Client: The site centres on a phenylalanine in a loop of the target, acylphosphatase from Ditrysia. Here is the target sequence: MLPRALVFLIATNVVKLNHCTAAIGAAMVNKAVDFEVFGKVQGVFFRKFTKEQADKLGVRGWCMNTAHGTVQGQLQGSEDNIQAMMNWLKSKGSPASEIERAEFRNQQSILELTFNDFTIRRE

And here is the starting minibinder: SEEEREHRRILRQERVVLRQLERELEQLEREHRRGPKDAADAERQERAKKATMRAYAAQVAVLKAVPEPEARRLLRRLKRLMRILDKLF

Folding the sequences together gives this model.
Amino acid sequence: MLPRALVFLIATNVVKLNHCTAAIGAAMVNKAVDFEVFGKVQGVFFRKFTKEQADKLGVRGWCMNTAHGTVQGQLQGSEDNIQAMMNWLKSKGSPASEIERAEFRNQQSILELTFNDFTIRRE
Amino acid sequence: SEEEREHRRILRQERVVLRQLERELEQLEREHRRGPKDAADAERQERAKKATMRAYAAQVAVLKAVPEPEARRLLRRLKRLMRILDKLF
């Protein structure tokens, strides 16, 4: 466990350097999309932050590291939540990541969500 | 300059922070190898890994903002440690 003094020190420096942030009755259409993110995205907690963002947005699915250095996965959720998640994957990612591009394929409407949560898969 | 003095102050703080984070990672690695004793210990280990991950991520942002050679050296060390911690998830 990190000492509280260390936590305060980290927070202070971050503050000094950074500013250095749906409808019921709408179509009940769920969406699914496959994704792959290119760049410096492995070894930088990309999958963990992807899960945290997905959990925050209510997006379900999975992600995993690939053998060729990317992160791939699948998203399921409402159209708005999927769009927000896609924007995050495209332009933000984890703090240490350097996203070159994100590819999205097989966007489709689905009748039922088939995942209960968002999971990290390992190879 | 005043900016250079502020950067040196930040780097002194970051050296201390990084040493503490290195010690925390060593503890997390030992606990990972042993495995959790029970469900409460598993939750505690998971919380500790998440807190350490967030601290490492915050340090990347701080060090990227400092245009000094030492900041780059600390970033390289931090990235090596982050790869280790990433595997524990």
């Amino acid at each position: 466990m990190l000492p509280r003094a260390l936590v305060f020190l980290i927070a202070t420096n971050v503050v000094k350097l950074n500013h250095c942030t749906a409808a019921i009755g709408a179509a009940m259409v769920n969406k699914a999309v496959d994704f792959e993110v290119f760049g410096k995205v492995q070894g930088v907690f990309f999958r963990k932050f992807t899960k945290e963002q997905a959990d925050k947005l209510g997006v379900r699915g999975w992600c995993m590291n690939t053998a060729h250095g990317t992160v791939q996965g699948q998203l399921q959720g409402s159209e708005d939540n999927i769009q927000a998640m896609m924007n995050w994957l495209k332009s933000k990612g984890s703090p240490a990541s350097e996203i070159e591009r994100a590819e999205f394929r097989n966007q489709q409407s689905i009748l039922e969500l088939t995942f209960n949560d968002f999971t990290i898969r390992r190879e | 300059s005043e900016e250079e003095r502020e950067h040196r102050r930040i780097l002194r703080q970051e050296r201390v922070v990084l040493r503490q984070l290195e010690r925390e990672l060593e503890q997390l690695e030992r606990e990972h190898r042993r495995g959790p004793k029970d469900a409460a210990d598993a939750e505690r280990q998971e919380r500790a890994k998440k807190a350490t991950m967030r601290a490492y991520a915050a340090q990347v942002a701080v060090l990227k903002a400092v245009p000094e050679p030492e900041a780059r050296r600390l970033l390289r060390r931090l990235k090596r440690l982050m790869r280790i911690l990433d595997k524990l998830f």

How does it meet that ring?

Consultant: The binder's Met53, Tyr56, Met82, Leu85, Asp86 and Phe89 gather around target Phe45, with helices 2 and 3 facing the site. Nothing here is measured in a lab: the structures are predicted, and each effect is judged by how the prediction model scores the interface.

Client: What about Val62→Glu in binder helix 2? The valine has no stable target contact.

Consultant: Predicted affinity decreases, and the binder can no longer be placed reliably. The contacts don't explain why.

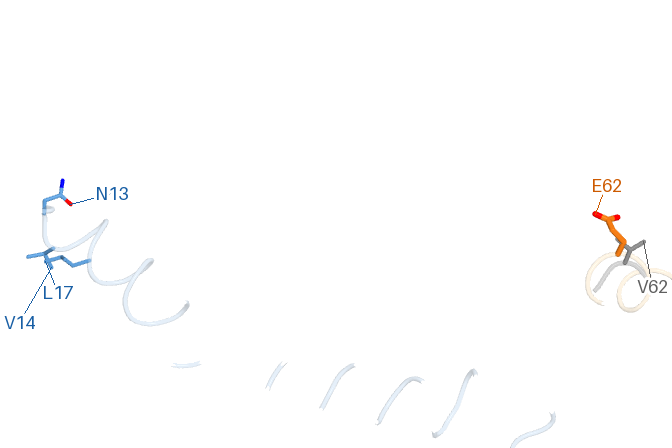
Val62→Glu, with the old side chain gray, the new one orange, and target Asn13, Val14 and Leu17 blue. Throughout, dashed lines are the polar contacts of just the one model drawn; the text counts only contacts that most of the models share.

Client: And Gln13→Ile + Glu46→Phe? Binder Gln13, in helix 1, has no regular partner, while Glu46, in helix 2, forms a salt bridge with target Lys48.

Consultant: This design is inferior by the score, and its binding mode is uncertain. Losing the charge pair may matter, though this design alone cannot separate the substitutions.

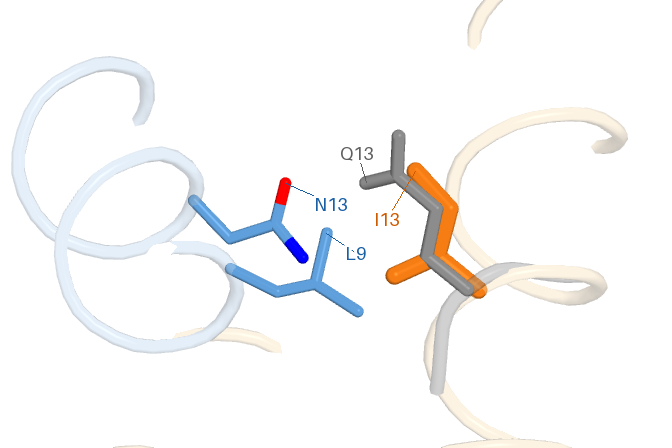
Gln13→Ile, overlaid on the earlier pose, with target Leu9 and Asn13.

Client: What does Glu46→Gln do at that salt bridge?

Consultant: It gives a predicted loss, with no dependable pose. Glutamine is similar in size but neutral, so target Lys48 probably favors the charge itself.

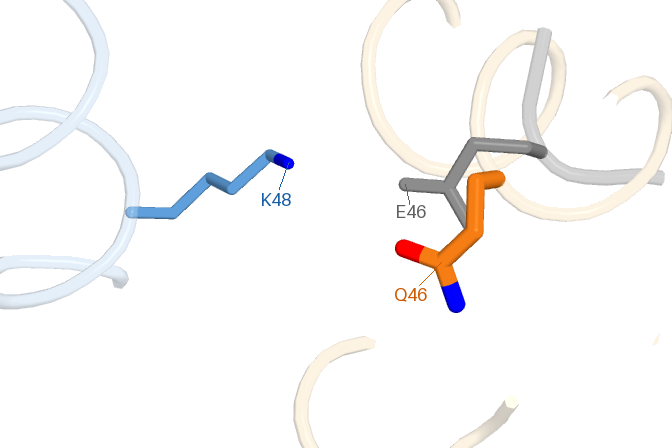
Glu46→Gln, overlaid on the earlier pose, with target Lys48.

Client: Ala58→Trp, at a helix 2 position without lasting target contact?

Consultant: Expect a weaker binder, with no clear docking. The bulky indole might disturb the helical packing, but the contacts offer no explanation.

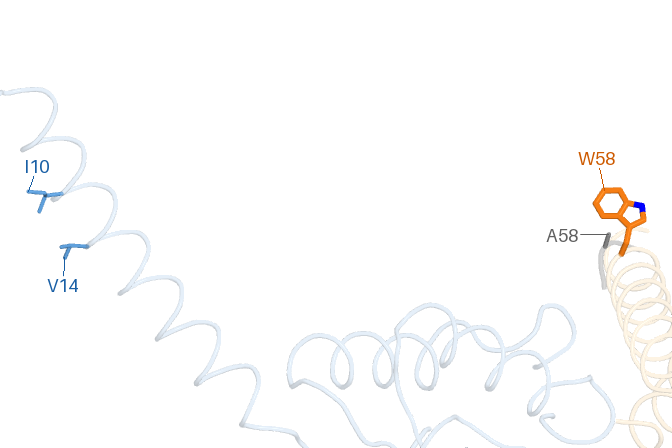
Ala58→Trp, with target Ile10 and Val14.

Client: Binder Leu85, in helix 3, rests against target Phe45. What about Leu85→Tyr?

Consultant: Predicted affinity decreases, and the complex becomes uncertain. A larger ring with a hydroxyl may not fit the space leucine fills.

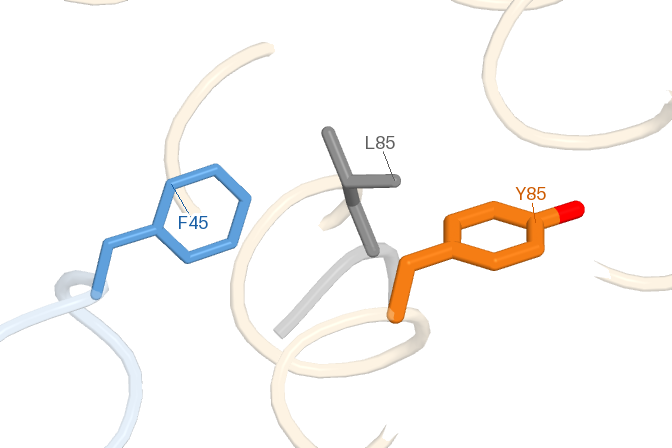
Leu85→Tyr, with target Phe45.

Client: Ile10→Trp + Asp86→Ile? Binder Ile10, in helix 1, has no persistent contact. Asp86, in helix 3, touches target Gly43 and Phe45, hydrogen-bonds to the Phe45 backbone and pairs with Arg47.

Consultant: That is a predicted loss, without a trustworthy pose. Isoleucine can supply neither the side-chain hydrogen bond nor the salt bridge, although the tryptophan could also contribute.

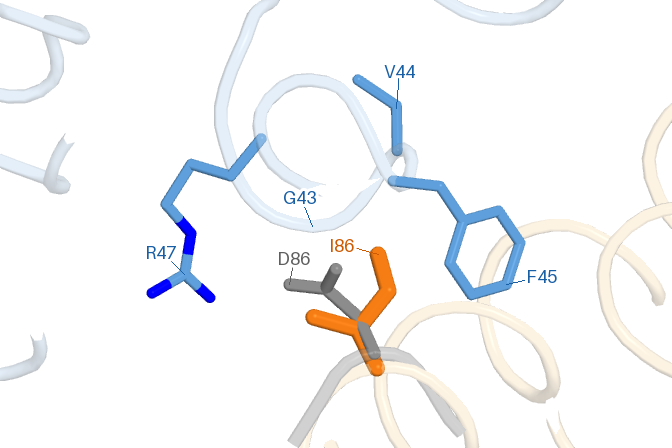
Asp86→Ile, overlaid on the earlier pose, with target Gly43, Val44, Phe45 and Arg47.

Client: How does Gln13→Ile fare alone?

Consultant: It is about level by the score, so the start remains the incumbent. Isoleucine finds no partner either, and binder Val60 slips off target Ala96. This points to Glu46→Phe as the likely problem in the earlier pair.

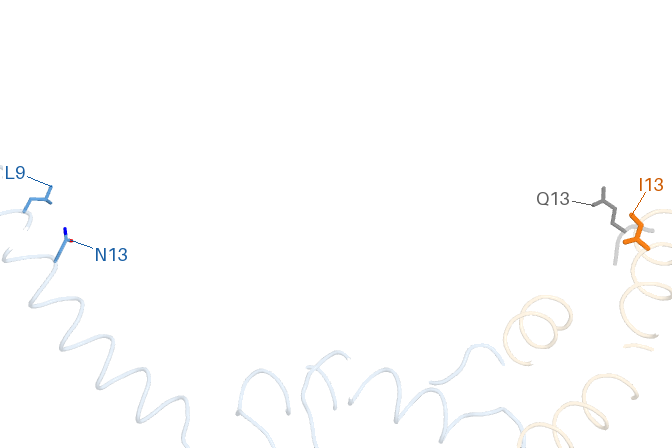
Gln13→Ile, with target Leu9 and Asn13.

Client: Glu46→Arg, reversing the charge that faces target Lys48?

Consultant: The design is expected to be a weaker binder, and its placement is unresolved. Repulsion is plausible, but what phenylalanine, glutamine and arginine all lack is a negative charge.

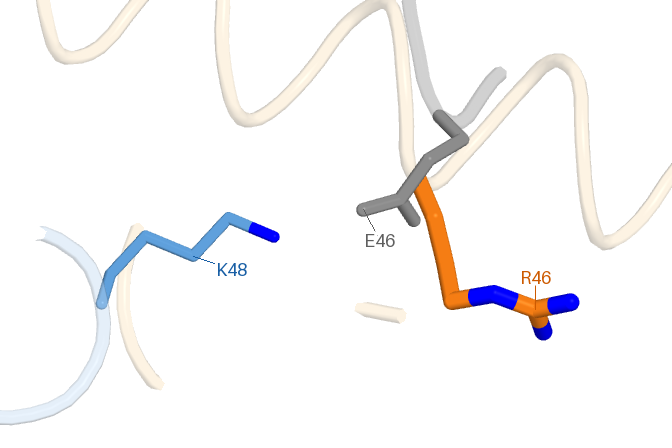
Glu46→Arg, overlaid on the earlier pose, with target Lys48.

Client: Met82→Tyr? This helix 3 methionine lies against target Val44, Phe45 and Ala96.

Consultant: Predicted affinity decreases, and no convincing complex emerges. Flexible methionine probably follows this surface better than a rigid ring can.

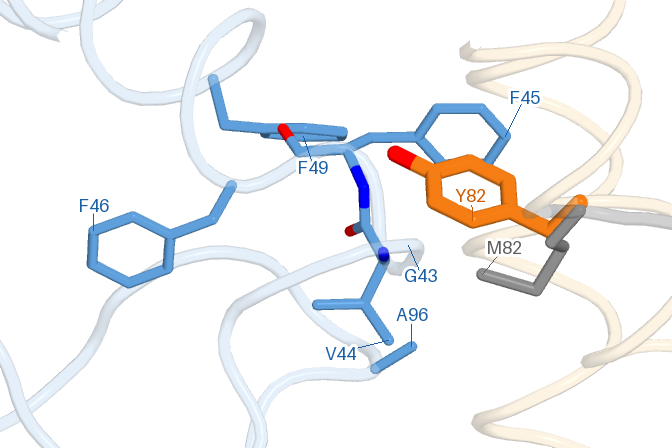
Met82→Tyr, overlaid on the earlier pose, with target residues including Val44, Phe45 and Ala96.

Client: Glu6→Asp, in helix 1, where the glutamate has no regular target contact?

Consultant: Predicted affinity is essentially unchanged, and the incumbent stays. Aspartate also lacks a partner; the pose shifts, for no reason evident in the contacts.

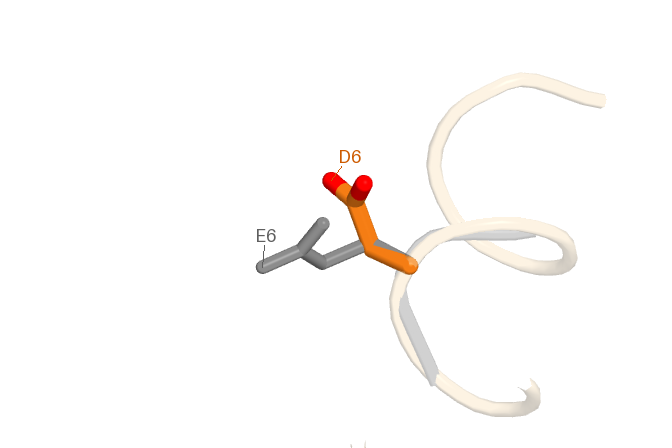
Glu6→Asp, with the old binder overlaid on the new pose and no target residue near enough to draw.

Client: Gln20→Ile, another helix 1 position without a stable partner?

Consultant: It roughly ties with the incumbent and is not kept. Isoleucine stays unengaged, while binder Ala57 and Val60 lose touch with target Pro95 and Ala96, apparently at little cost.

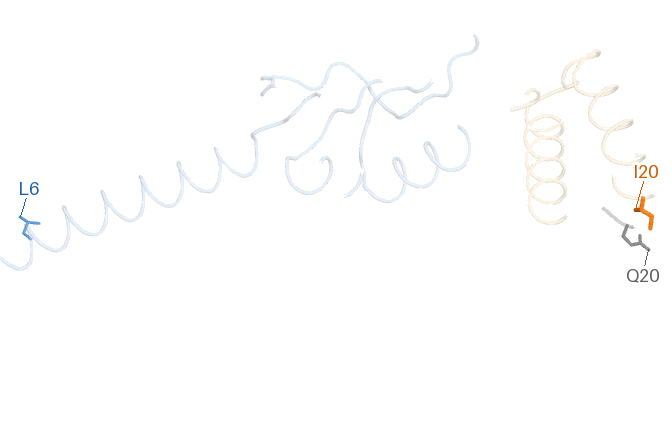
Gln20→Ile, with target Leu6.

Client: Back against target Phe45, what about Leu85→Val?

Consultant: It is inferior by the score and cannot be docked reliably. Valine may fall short of the ring and is less suited to helices. Together with tyrosine, it suggests a narrow size preference.

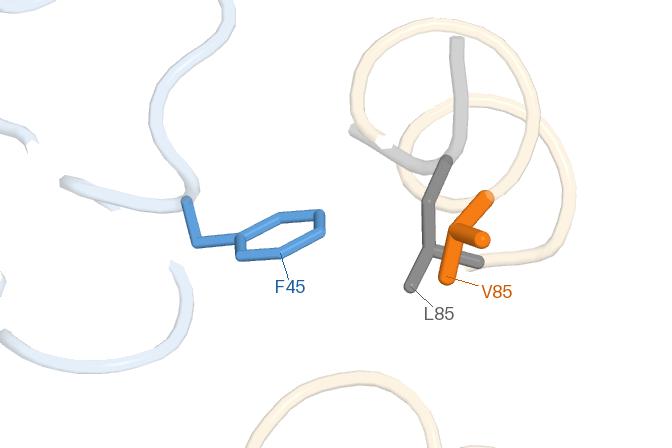
Leu85→Val, with target Phe45.

Client: Lys79→Glu? This helix 3 lysine sits close to target Lys40.

Consultant: Predicted affinity increases, and this design becomes the incumbent. Glu79 forms a salt bridge with Lys40, likely turning repulsion into attraction.

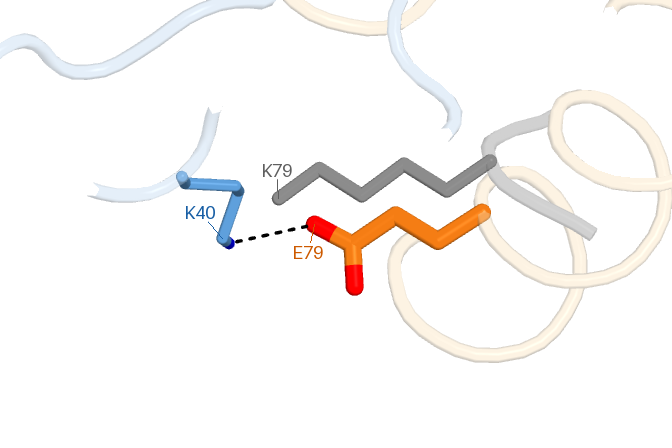
Lys79→Glu, with target Lys40.

Client: On that background, Val60→His? The valine, in helix 2, touches target Ala96.

Consultant: The predicted gain is large, and the substitution is carried forward. His60 still touches Ala96, and binder Lys87 gains a backbone hydrogen bond to target Arg122. The imidazole may seat the binder better, but the contacts hardly explain so large an effect.

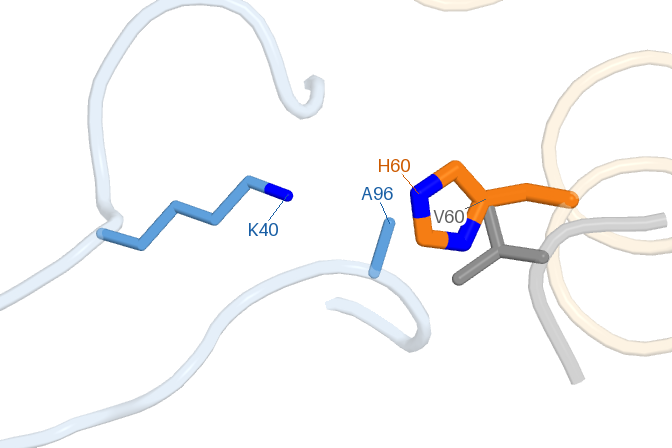
Val60→His, with target Lys40 and Ala96.

Client: His60→Asp + Met82→Glu? In the incumbent, His60 meets target Ala96, and Met82 meets Val44 and Phe45.

Consultant: Predicted affinity decreases sharply, leaving no credible pose. Burying carboxylates against nonpolar groups is probably costly, though neither substitution can be blamed alone.

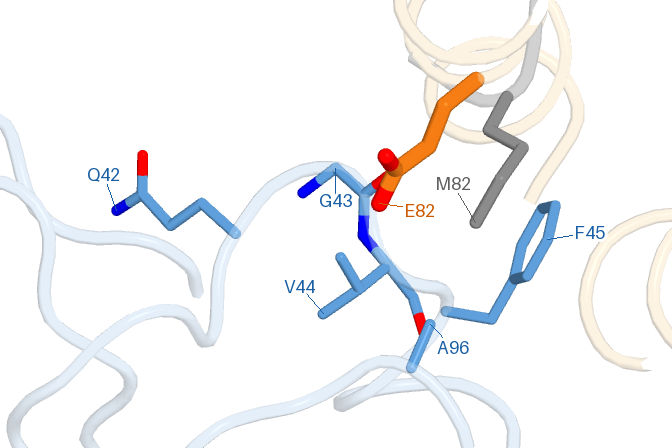
Met82→Glu, overlaid on the earlier pose, with target residues including Val44, Phe45 and Ala96.

Client: Arg54→Tyr + Lys87→Ala? Binder Arg54, in helix 2, pairs with target Glu52, and Lys87, in helix 3, has that backbone bond to Arg122.

Consultant: This design is superior by the score and takes over as incumbent. Tyr54 lies against target Phe49 and hydrogen-bonds to Glu52, while Ala87 only grazes target Arg47 and Arg122. Aromatic packing may help, as may removing a positive charge near those arginines, but their shares are unknown.

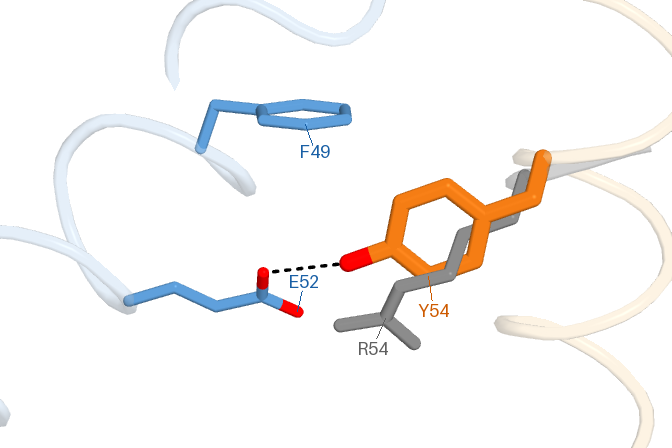
Arg54→Tyr, with target Phe49 and Glu52.

Client: What if His60→Val now restores the original residue against target Ala96?

Consultant: A large predicted loss follows, so histidine stays. Valine still reaches Ala96, suggesting that histidine's shape or polarity matters beyond merely making contact.

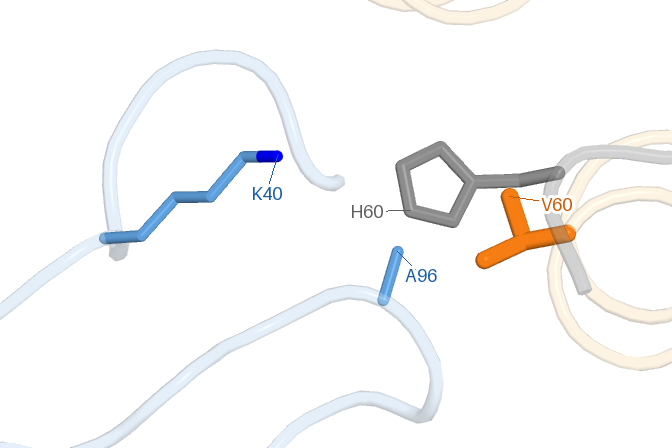
His60→Val, with target Lys40 and Ala96.

Client: His60→Leu + Ala87→Glu, changing the residue on target Ala96 and the one brushing the arginines?

Consultant: It is expected to bind more weakly than the incumbent. Leu60 touches Ala96, and Glu87 forms salt bridges with target Arg47 and Arg122. However, binder Tyr56 loses contact with target Phe45, and Asp86 loses its bond to that residue's backbone. The new charge pairs may not repay the missing histidine and disturbed core, though the substitutions are not separated.

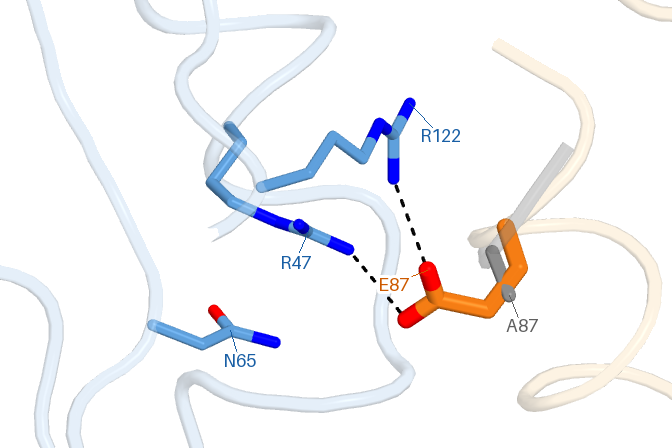
Ala87→Glu, with target Arg47, Asn65 and Arg122.

Client: Tyr56→Met? This helix 2 tyrosine leans on target Phe45.

Consultant: Predicted affinity increases, giving a new incumbent. Met56 keeps the contact, and its flexible chain may fit around the ring more closely.

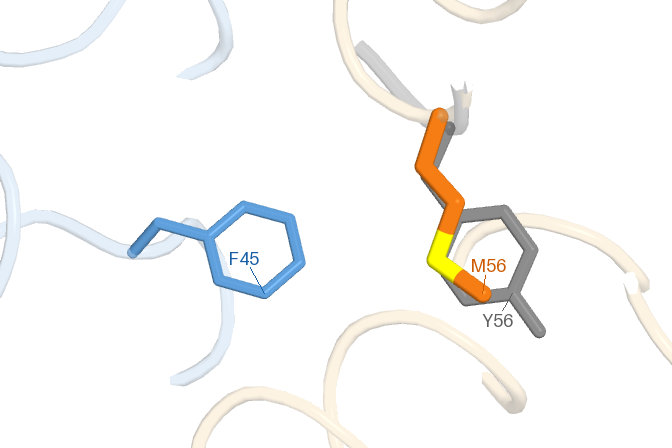
Tyr56→Met, with target Phe45.

Client: Which design is best overall?

Consultant: The one carrying Arg54→Tyr + Tyr56→Met + Val60→His + Lys79→Glu + Lys87→Ala. It is far superior to the start by the score, and its interface is confidently predicted. Its sequence is: SEEEREHRRILRQERVVLRQLERELEQLEREHRRGPKDAADAERQERAKKATMYAMAAQHAVLKAVPEPEARRLLRRLERLMRILDALF

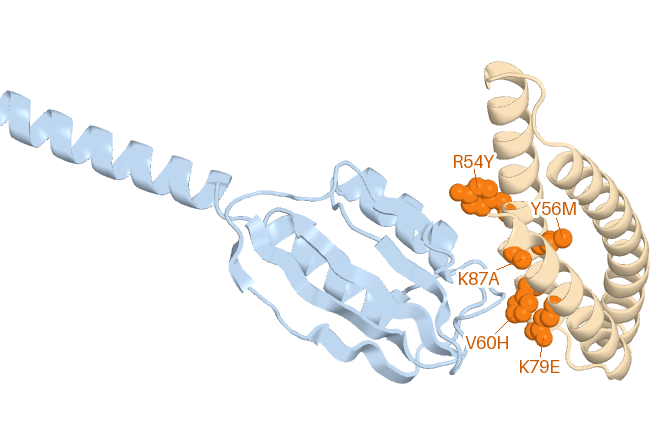
The final complex, with the target pale blue, the binder pale orange, and side chains that differ from the start as orange spheres.

Client: So what does this target want from a binder?

Consultant: The predictions favor a close-fitting, mostly nonpolar cradle for target Phe45, built from binder Met53, Met56, Met82, Leu85 and Phe89. Beside it, they strongly prefer histidine to valine at binder position 60, against target Ala96. Binder Tyr54, reaching target Phe49 and Glu52, is favored jointly with a small Ala87.

Around that core, they favor acids facing the target's bases: binder Glu46 opposite Lys48, Glu79 opposite Lys40, and probably Asp86 opposite Arg47, where it also bonds to the loop backbone.

They argue against removing the negative charge at binder position 46, putting tyrosine at 82 or 85, shortening Leu85 to valine, or placing acids at 60 and 82 together. Tryptophan at 58 and glutamate at 62 are also disfavored, although the original residues have no stable target contact, while the single substitutions in helix 1 leave predicted affinity about the same.